Target, a bacterial DUF6429 domain-containing protein (possibly a single domain of it): MKYNEEKVDRAALAILLLNYDEQTGRSWKSLPWEITDRLFRAELISDPKSKNQSVILTELGLQKAKEIMAKDFEVKS

Starting binder, a 122-residue nanobody (VHH): QVQLVETGGGLVQAGGSLRLSCAASGNTFNINVMGWYRQAPGKQRELVAAISKRGAIIYADSVQGRFTISRDNAKNAVYLQMNSLTPEDTAVYFCNAQEEDPRTGRPGPPYWGQGTQVTVSS

Predicted structure:
């Protein structure tokens, strides 16, 4: 079955924001390789092939993740 | 240490186009991401578009396909081409620049321009 990659990657970036540690800038990378590779190529996260169990959300990634969260996932009053 | 000056705002009819420009001056060496945010009366400031030094781009969903961000690294300038404007695009548009500390990778303070008014009449 073929999935909409853009929608999948949006959800993944939102999940990374939920696990984001503001002190380190990092989030756990427990996501499929194809997804993290696409996010990396878009400059939204650091290289997922590193030995570290987490990735850095880049400034661009953080900005987009916050926009996605606000548009698609926040409970509106 | 960094100053941002926006130009290009104004009044336009729905369906029209505007081009915003923003030039950064001062100690710009460590600026990586530049972009645009906007704020309409009674609303929170929201992302419009951002672009990295390497040319990676994000857009807010509401402007995807209508707006185009670009950047001239030699001039430390960022541009926003706004097409197919609607009254819901009416806002003050702010240029934004974000430092990154080259030694640590930590974010520095954000810089903001004074804002330029964009008004789209129906």
């Amino acid at each position: 079955m073929k999935y909409n990659e853009e929608k999948v990657d949006r959800a993944a970036l939102a999940i990374l924001l939920l696990n984001y540690d503001e002190q380190t800038g990092r989030s756990w990378k427990s996501l499929p390789w194809e997804i993290t590779d696409r996010l990396f190529r878009a400059e939204l996260i650091s290289d997922p092939k590193s030995k570290n169990q987490s990735v850095i959300l880049t400034e661009l990634g953080l900005q987009k993740a916050k926009e996605i969260m606000a548009k698609d996932f926040e409970v509106k009053s | 240490q960094v100053q941002l000056v926006e130009t290009g705002g104004g009044l336009v009819q729905a369906g029209g186009s505007l081009r915003l420009s923003c030039a950064a001056s001062g100690n710009t060496f460590n600026i990586n991401v530049m972009g645009w945010y906007r704020q309409a009366p009674g609303k929170q400031r929201e992302l419009v578009a951002a672009i990295s030094k390497r040319g990676a781009i994000i857009y807010a969903d509401s402007v995807q396909g209508r707006f185009t961000i670009s950047r001239d690294n030699a001039k430390n300038a960022v541009y926003l081409q706004m097409n197919s404007l609607t009254p819901e695009d009416t806002a003050v548009y702010f240029c934004n620049a974000q430092e990154e500390d080259p030694r640590t990778g930590r974010p520095g303070p954000p810089y903001w321009g004074q804002g330029t008014q964009v008004t789209v009449s129906s």

The site centers on a helical stretch of the target bearing E59, L60, Q63, K64 and E67, with E43 in a nearby loop. The binder meets E59 through CDR1 and CDR3, and E43, L60 and K64 largely through CDR2, while its framework reaches Q63, K64, E67 and R10. Residues are numbered sequentially along each chain, with no antibody scheme applied.

All structures and binding outcomes here are computed, and none has been measured. Each candidate is made from, and compared with, the best design so far, called the working design.

## Candidate 1: Q98H

The binder's Q98, in CDR3, packs against target E59. Replacing it with histidine is predicted to be beneficial. H98 keeps the packing and adds a hydrogen bond to E59, while binder L47 gains contact with target Q63, and binder P107 with target T58 and E59. The imidazole probably suits this spot because it can both lie against the glutamate and donate to its carboxylate. Q98H enters the working design.

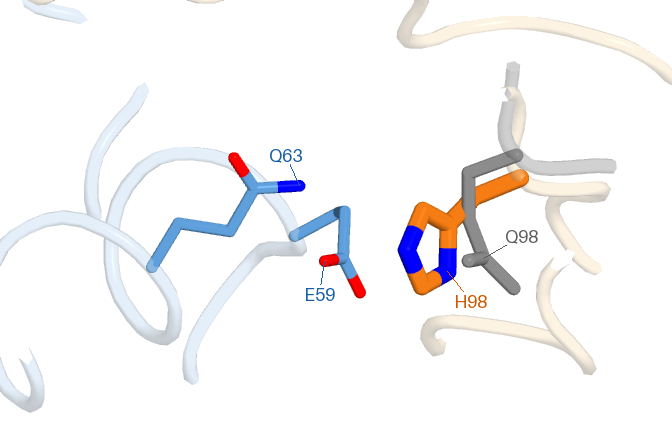
Q98H beside target E59 and Q63, with the old side chain in gray, the new one in orange and target residues in blue. Throughout, dashed lines are the polar contacts of just the one model drawn; the text goes by what most predictions agree on, which may be fewer bonds.

## Candidate 2: V33T and E100R

V33 in CDR1 rests on target E59 and L60, whereas E100 in CDR3 has no steady contact. The predicted effect of the pair is positive. T33 packs as valine did, and R100 forms salt bridges with target E43 and E59 and lies against E59. Binder H98 loses its hydrogen bond to E59, and binder R54 its packing on E43. Reversing a negative charge near these glutamates is a plausible source of the gain, although neither substitution is tested alone. Both are carried forward.

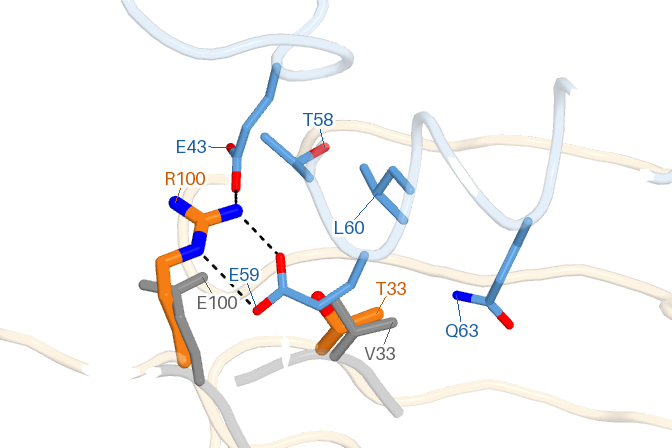
V33T and E100R with target E43, T58, E59, L60 and Q63.

## Candidate 3: S52H

Histidine replaces S52, a CDR2 residue that hydrogen-bonds to target E43. This is predicted to be strongly deleterious. The binder cannot be placed reliably on the target, so no new contacts can be assigned. The space near target E43 and L60 may admit a hydroxyl but not a ring. S52 stays.

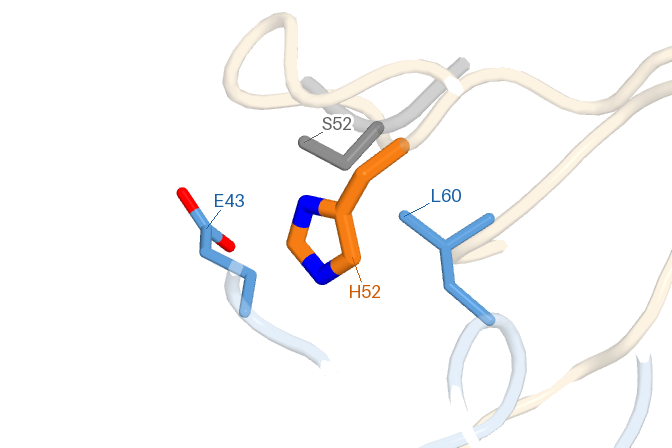
S52H near target E43 and L60.

## Candidate 4: R100H

R100, which pairs with target E43 and E59 and packs on the latter, becomes histidine. The predicted effect is negative. H100 hydrogen-bonds to E59, but the salt bridges and packing are gone. Shorter and mostly uncharged, histidine is probably a weaker partner for this acidic patch, and the working design keeps arginine.

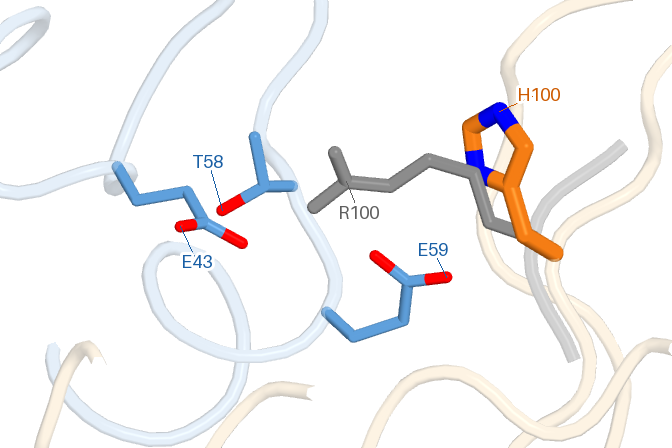
R100H with target E43, T58 and E59.

## Candidate 5: E99N

E99 in CDR3 only grazes target E59. Its replacement by asparagine is predicted to be neutral. N99 is just as peripheral, which suggests that removing a negative charge matters little when the side chain hardly engages the target. The substitution is not adopted.

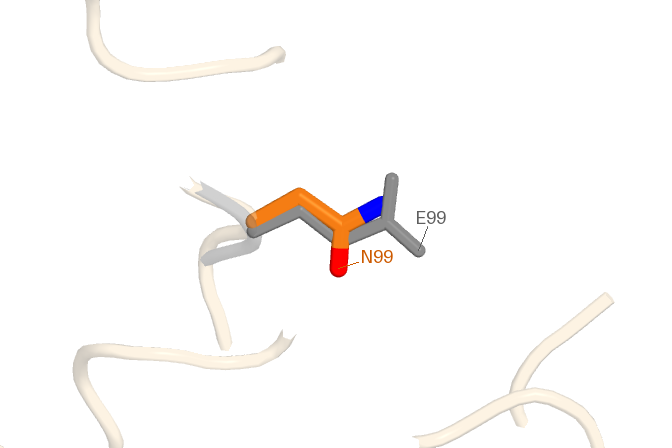
E99N, with no target residue close enough to be drawn.

## Candidate 6: H98Y and P107R

Both positions lie in CDR3, where H98 packs on target E59 and P107 on target T58 and E59. Together, the substitutions have a large negative predicted effect. Y98 still lies against E59, R107 packs on target E59 and L62, and binder S52 gains contact with target L60. However, R107 also brings its positive charge close to target K66. That repulsion, the loss of proline's rigidity or the bulk of tyrosine could each contribute, and the pair does not separate them. Neither is kept.

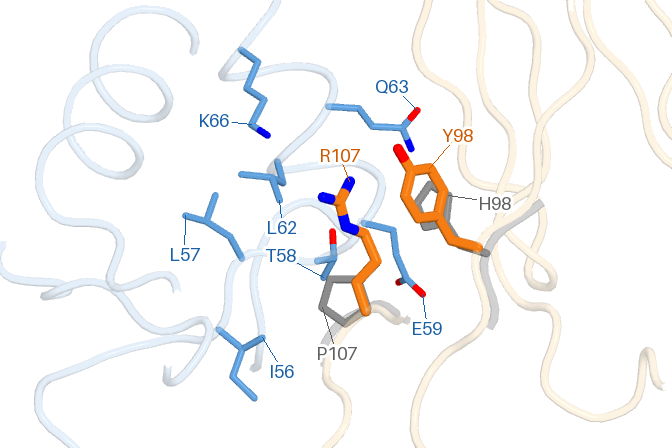
H98Y and P107R near target T58, E59, L62 and K66.

## Candidate 7: R106L

R106 in CDR3 hydrogen-bonds to the backbone of target E22, Q23 and T24 and packs on T24. Leucine in its place is predicted to be beneficial. L106 gives up those interactions and settles against target G25 and the strand residue I56. A compact nonpolar contact may be worth more here than hydrogen bonds that compete with water and require a flexible arginine to be held still. R106L joins the working design.

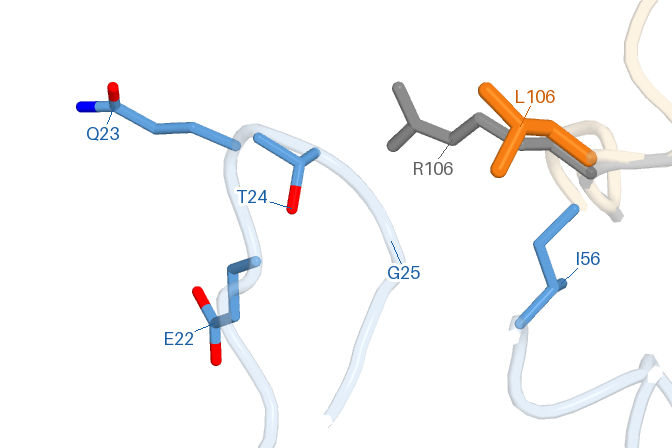
R106L with target E22, Q23, T24, G25 and I56.

## Candidate 8: L106S

Serine now replaces L106, which sits on target G25 and I56. The change is predicted to be deleterious. S106 scarcely reaches I56. Elsewhere, binder N32 and T33 gain hydrogen bonds to target E59, and binder R100 packs on target T58, but these evidently do not compensate. The result supports the inference that position 106 benefits from nonpolar bulk, and leucine is retained.

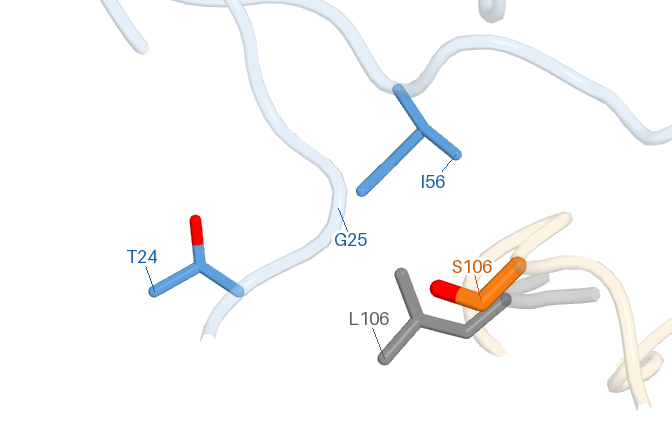
L106S with target T24, G25 and I56.

## Candidate 9: Y59L

The binder's Y59, in CDR2, makes a backbone hydrogen bond to target K64. For leucine at this position, the predicted effect is negative. The same bond persists, so the contacts do not explain the loss. The aromatic ring may help support the nanobody's own structure. Y59 remains.

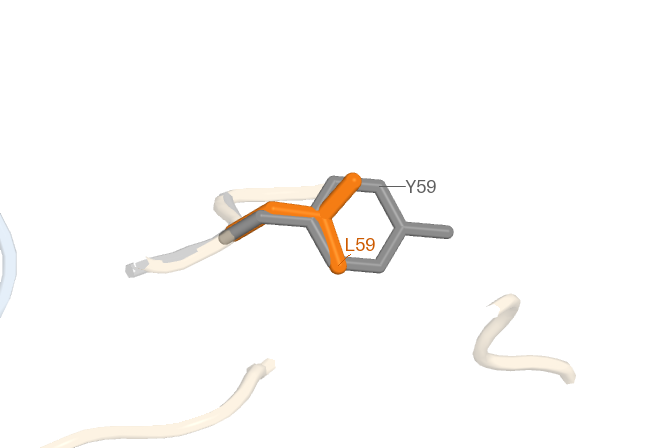
Y59L, with no target residue near enough to be drawn.

## Candidate 10: G105V and P107H

In CDR3, G105 lightly brushes target I56 and P107 packs on target E59. The double substitution is predicted to be strongly deleterious. V105 packs on I56, and H107 packs on target T58 and E59 and hydrogen-bonds to the backbone of target L57. Binder N32 and S52 also gain contacts, with target E59 and L60 respectively.

Against this, binder R100 loses its salt bridge to E43 and its packing on E59, and binder L106 leaves target G25. Replacing both a glycine and a proline may reshape the loop at its neighbors' expense, although neither change can be singled out. Both are discarded.

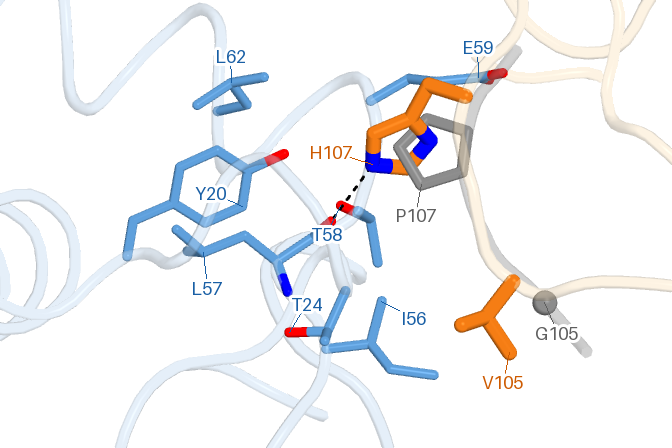
G105V and P107H near target I56, L57, T58 and E59.

## Candidate 11: A50Q

A50 in CDR2 makes only slight contact with target L60 and Q63. Glutamine here has a large negative predicted effect, and no dependable binding arrangement emerges. The alanine's slight contact may reflect a small residue in a tight space, with no room for a longer, polar chain. A50 is kept.

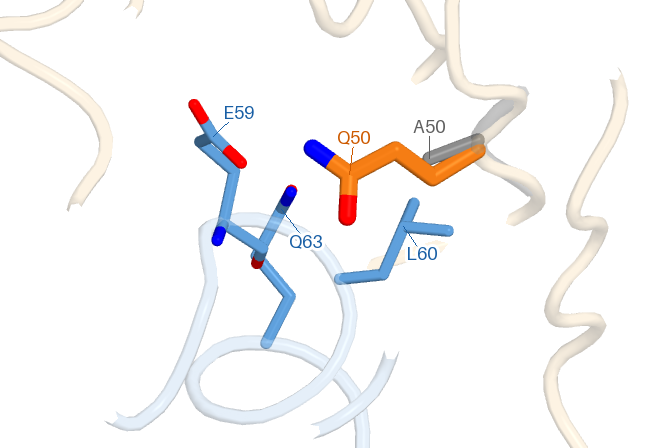
A50Q laid onto the earlier design's pose, with target E59, L60 and Q63.

## Candidate 12: G105F

G105, at the fringe of target I56, is changed alone to phenylalanine. This is predicted to be deleterious. Despite its size, F105 only skims target S46, I56 and T58. The ring appears to find no pocket, and the loop may depend on glycine's backbone freedom, a reading also consistent with the candidate containing G105V. Glycine stays.

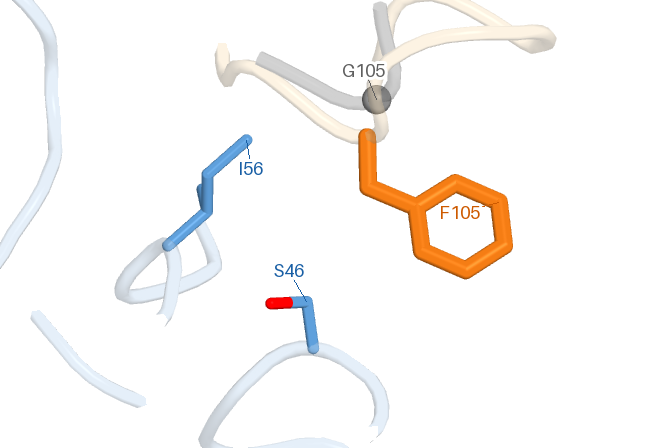
G105F with target S46 and I56.

## Candidate 13: N32A

In the working design, N32 of CDR1 hydrogen-bonds to target E43. Shortening it to alanine is predicted to be neutral. A32 makes only glancing contact with target E59, binder R100 loses its salt bridge to E43, and binder L106 gains packing on target T24. Either these links to E43 are individually modest or the new packing offsets them. The working design is unchanged.

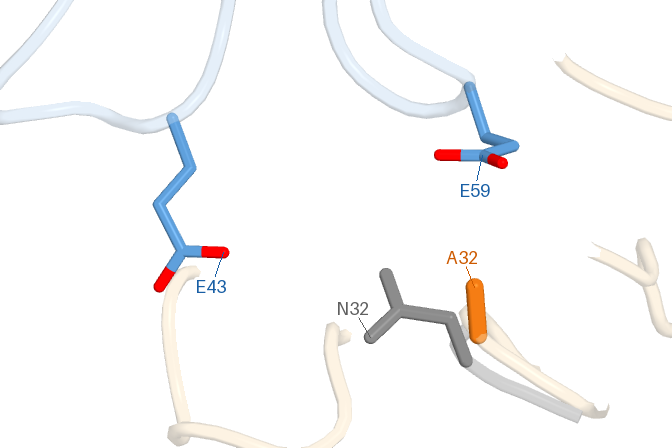
N32A with target E43 and E59.

## Candidate 14: S52N and R100P

These substitutions replace S52, which hydrogen-bonds to target E43, and R100, which forms salt bridges with target E43 and E59. The predicted effect is strongly negative, and the model gives no credible placement of the binder. Asparagine may crowd position 52, while proline removes the charge at 100 and constrains the CDR3 backbone. Either could account for the result, and neither is retained.

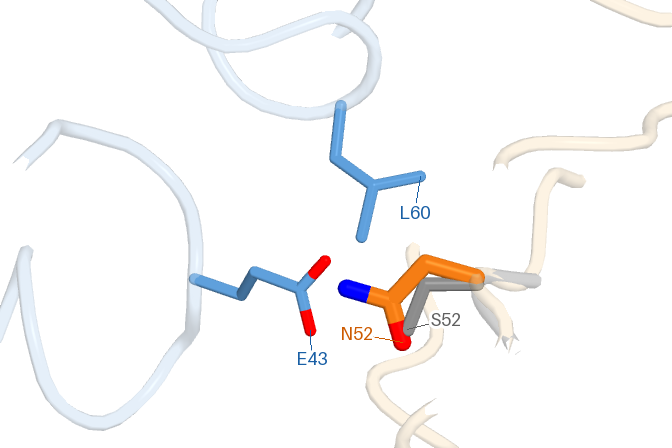
S52N laid onto the earlier design's pose, with target E43 and L60.

## Candidate 15: S52Y

Tyrosine is placed at position 52, where the binder's serine hydrogen-bonds to target E43. It is predicted to be severely deleterious, with the binder's position again left uncertain. Tyrosine retains a hydroxyl but holds it much farther from the backbone. Taken with the histidine and asparagine candidates, this points to a size limit, and serine remains.

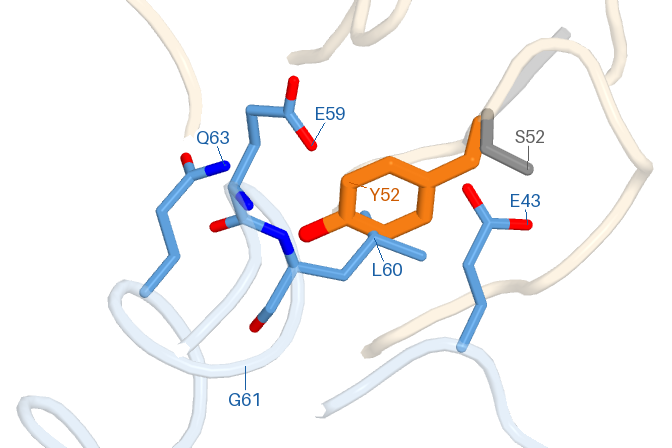
S52Y laid onto the earlier design's pose, with target E43, E59, L60, G61 and Q63.

## Candidate 16: I58W

I58 in CDR2 packs against L60, Q63 and K64 of the target helix. Exchanging it for tryptophan has a strongly negative predicted effect. No trustworthy complex is obtained. Isoleucine probably fits closely against the leucine and the aliphatic parts of the polar residues, leaving too little room for an indole. I58 is preserved.

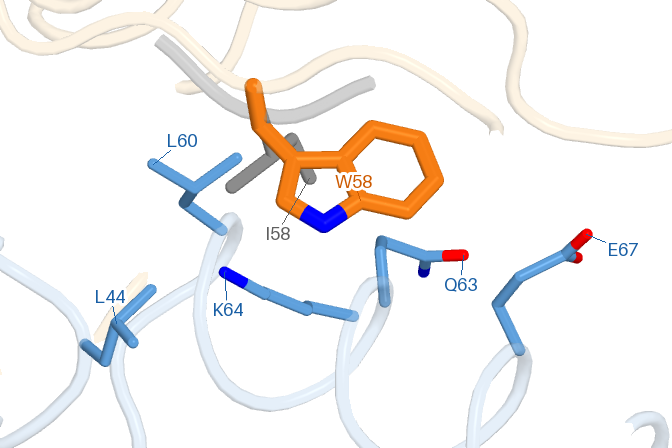
I58W with target L44, L60, Q63, K64 and E67.

## Candidate 17: I57T and R100Q

I57 in CDR2 has marginal contact with target L60, while R100 engages target E43 and E59. The combination is predicted to be strongly deleterious. T57 remains marginal, and Q100 loses the salt bridges and hardly meets E59. Binder Y37 stops packing on target Q63, although binder S52 gains contact with L60. The lost charge is a likely contributor, in line with R100H, but a role for I57T cannot be excluded. Neither is carried forward.

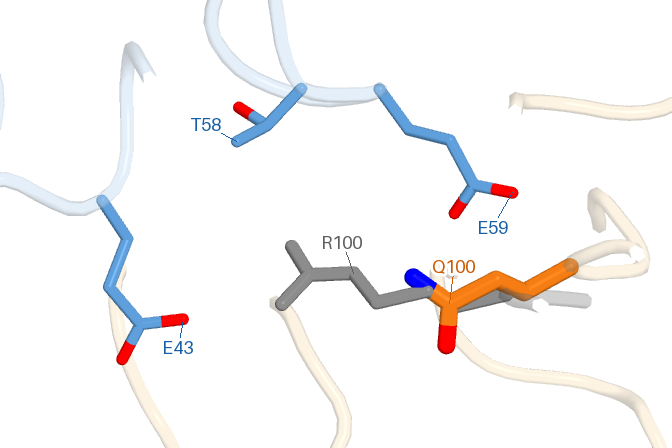
R100Q with target E43, T58 and E59.

## Candidate 18: R54H

R54 in CDR2 forms a salt bridge with target E43 in the starting design but only brushes it in the working design. With histidine here, the predicted effect is large and negative. H54 brushes E43 in much the same way, so the contacts offer no explanation. Longer-range attraction between arginine and the acidic patch is one possibility. R54 is retained.

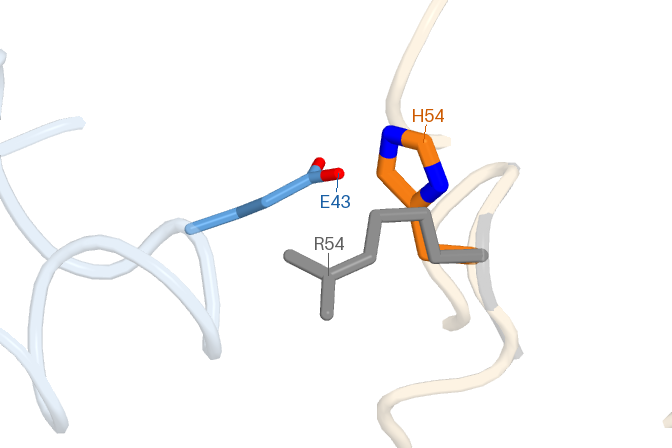
R54H with target E43, showing the old binder laid onto the new pose.

## The resulting design and the target's preferences

The best design overall is candidate 7, which carries V33T, Q98H, E100R and R106L: QVQLVETGGGLVQAGGSLRLSCAASGNTFNINTMGWYRQAPGKQRELVAAISKRGAIIYADSVQGRFTISRDNAKNAVYLQMNSLTPEDTAVYFCNAHERDPRTGLPGPPYWGQGTQVTVSS

Its predicted binding is far better than that of the starting design, and its modelled interface is moderately confident.

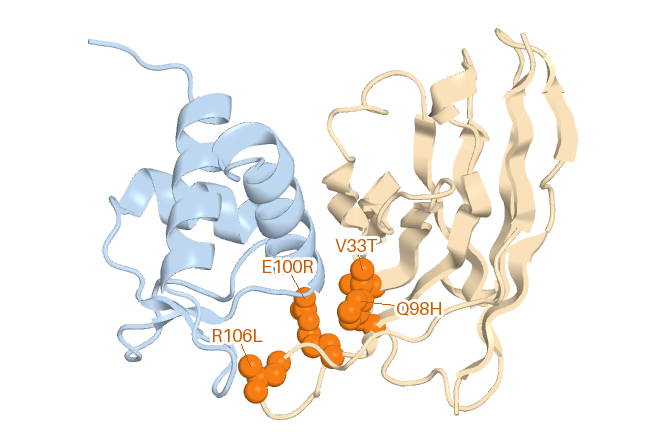
The whole final complex, with the target in pale blue, the binder in pale orange and side chains that differ from the start as orange spheres.

The predictions favor a binder that meets the target's acidic E43 and E59 with a long, positively charged side chain at position 100 and a histidine at 98, with T33 and P107 also packing on E59. They favor keeping arginine at 54, despite its slight contact. At target G25 and I56, they prefer the nonpolar leucine at binder position 106 to arginine or serine.

Around the target helix, the predictions favor the existing close fit of CDR2: a small alanine at 50, a serine at 52 to hydrogen-bond with E43, an isoleucine at 58 against L60, Q63 and K64, and a tyrosine at 59. In the binder's framework, Y37 contacts target Q63, L47 and A60 pack on target E67, and D61 pairs with target R10 and K64 while lying near the like charges of E67 and D72. These framework positions are not varied, so their preferences are unknown.

The changes to avoid, according to the predictions, are added bulk at binder positions 50, 52 and 58, loss of the charge at 100, and replacement of G105. Replacing P107, especially with a positive charge near target K66, also looks unfavorable, although it is tested only in pairs. Positions 32 and 99 appear tolerant of the substitutions tried. Additional hydrogen bonds alone do not ensure better predicted binding, particularly when they come at the cost of nonpolar packing or charge pairing.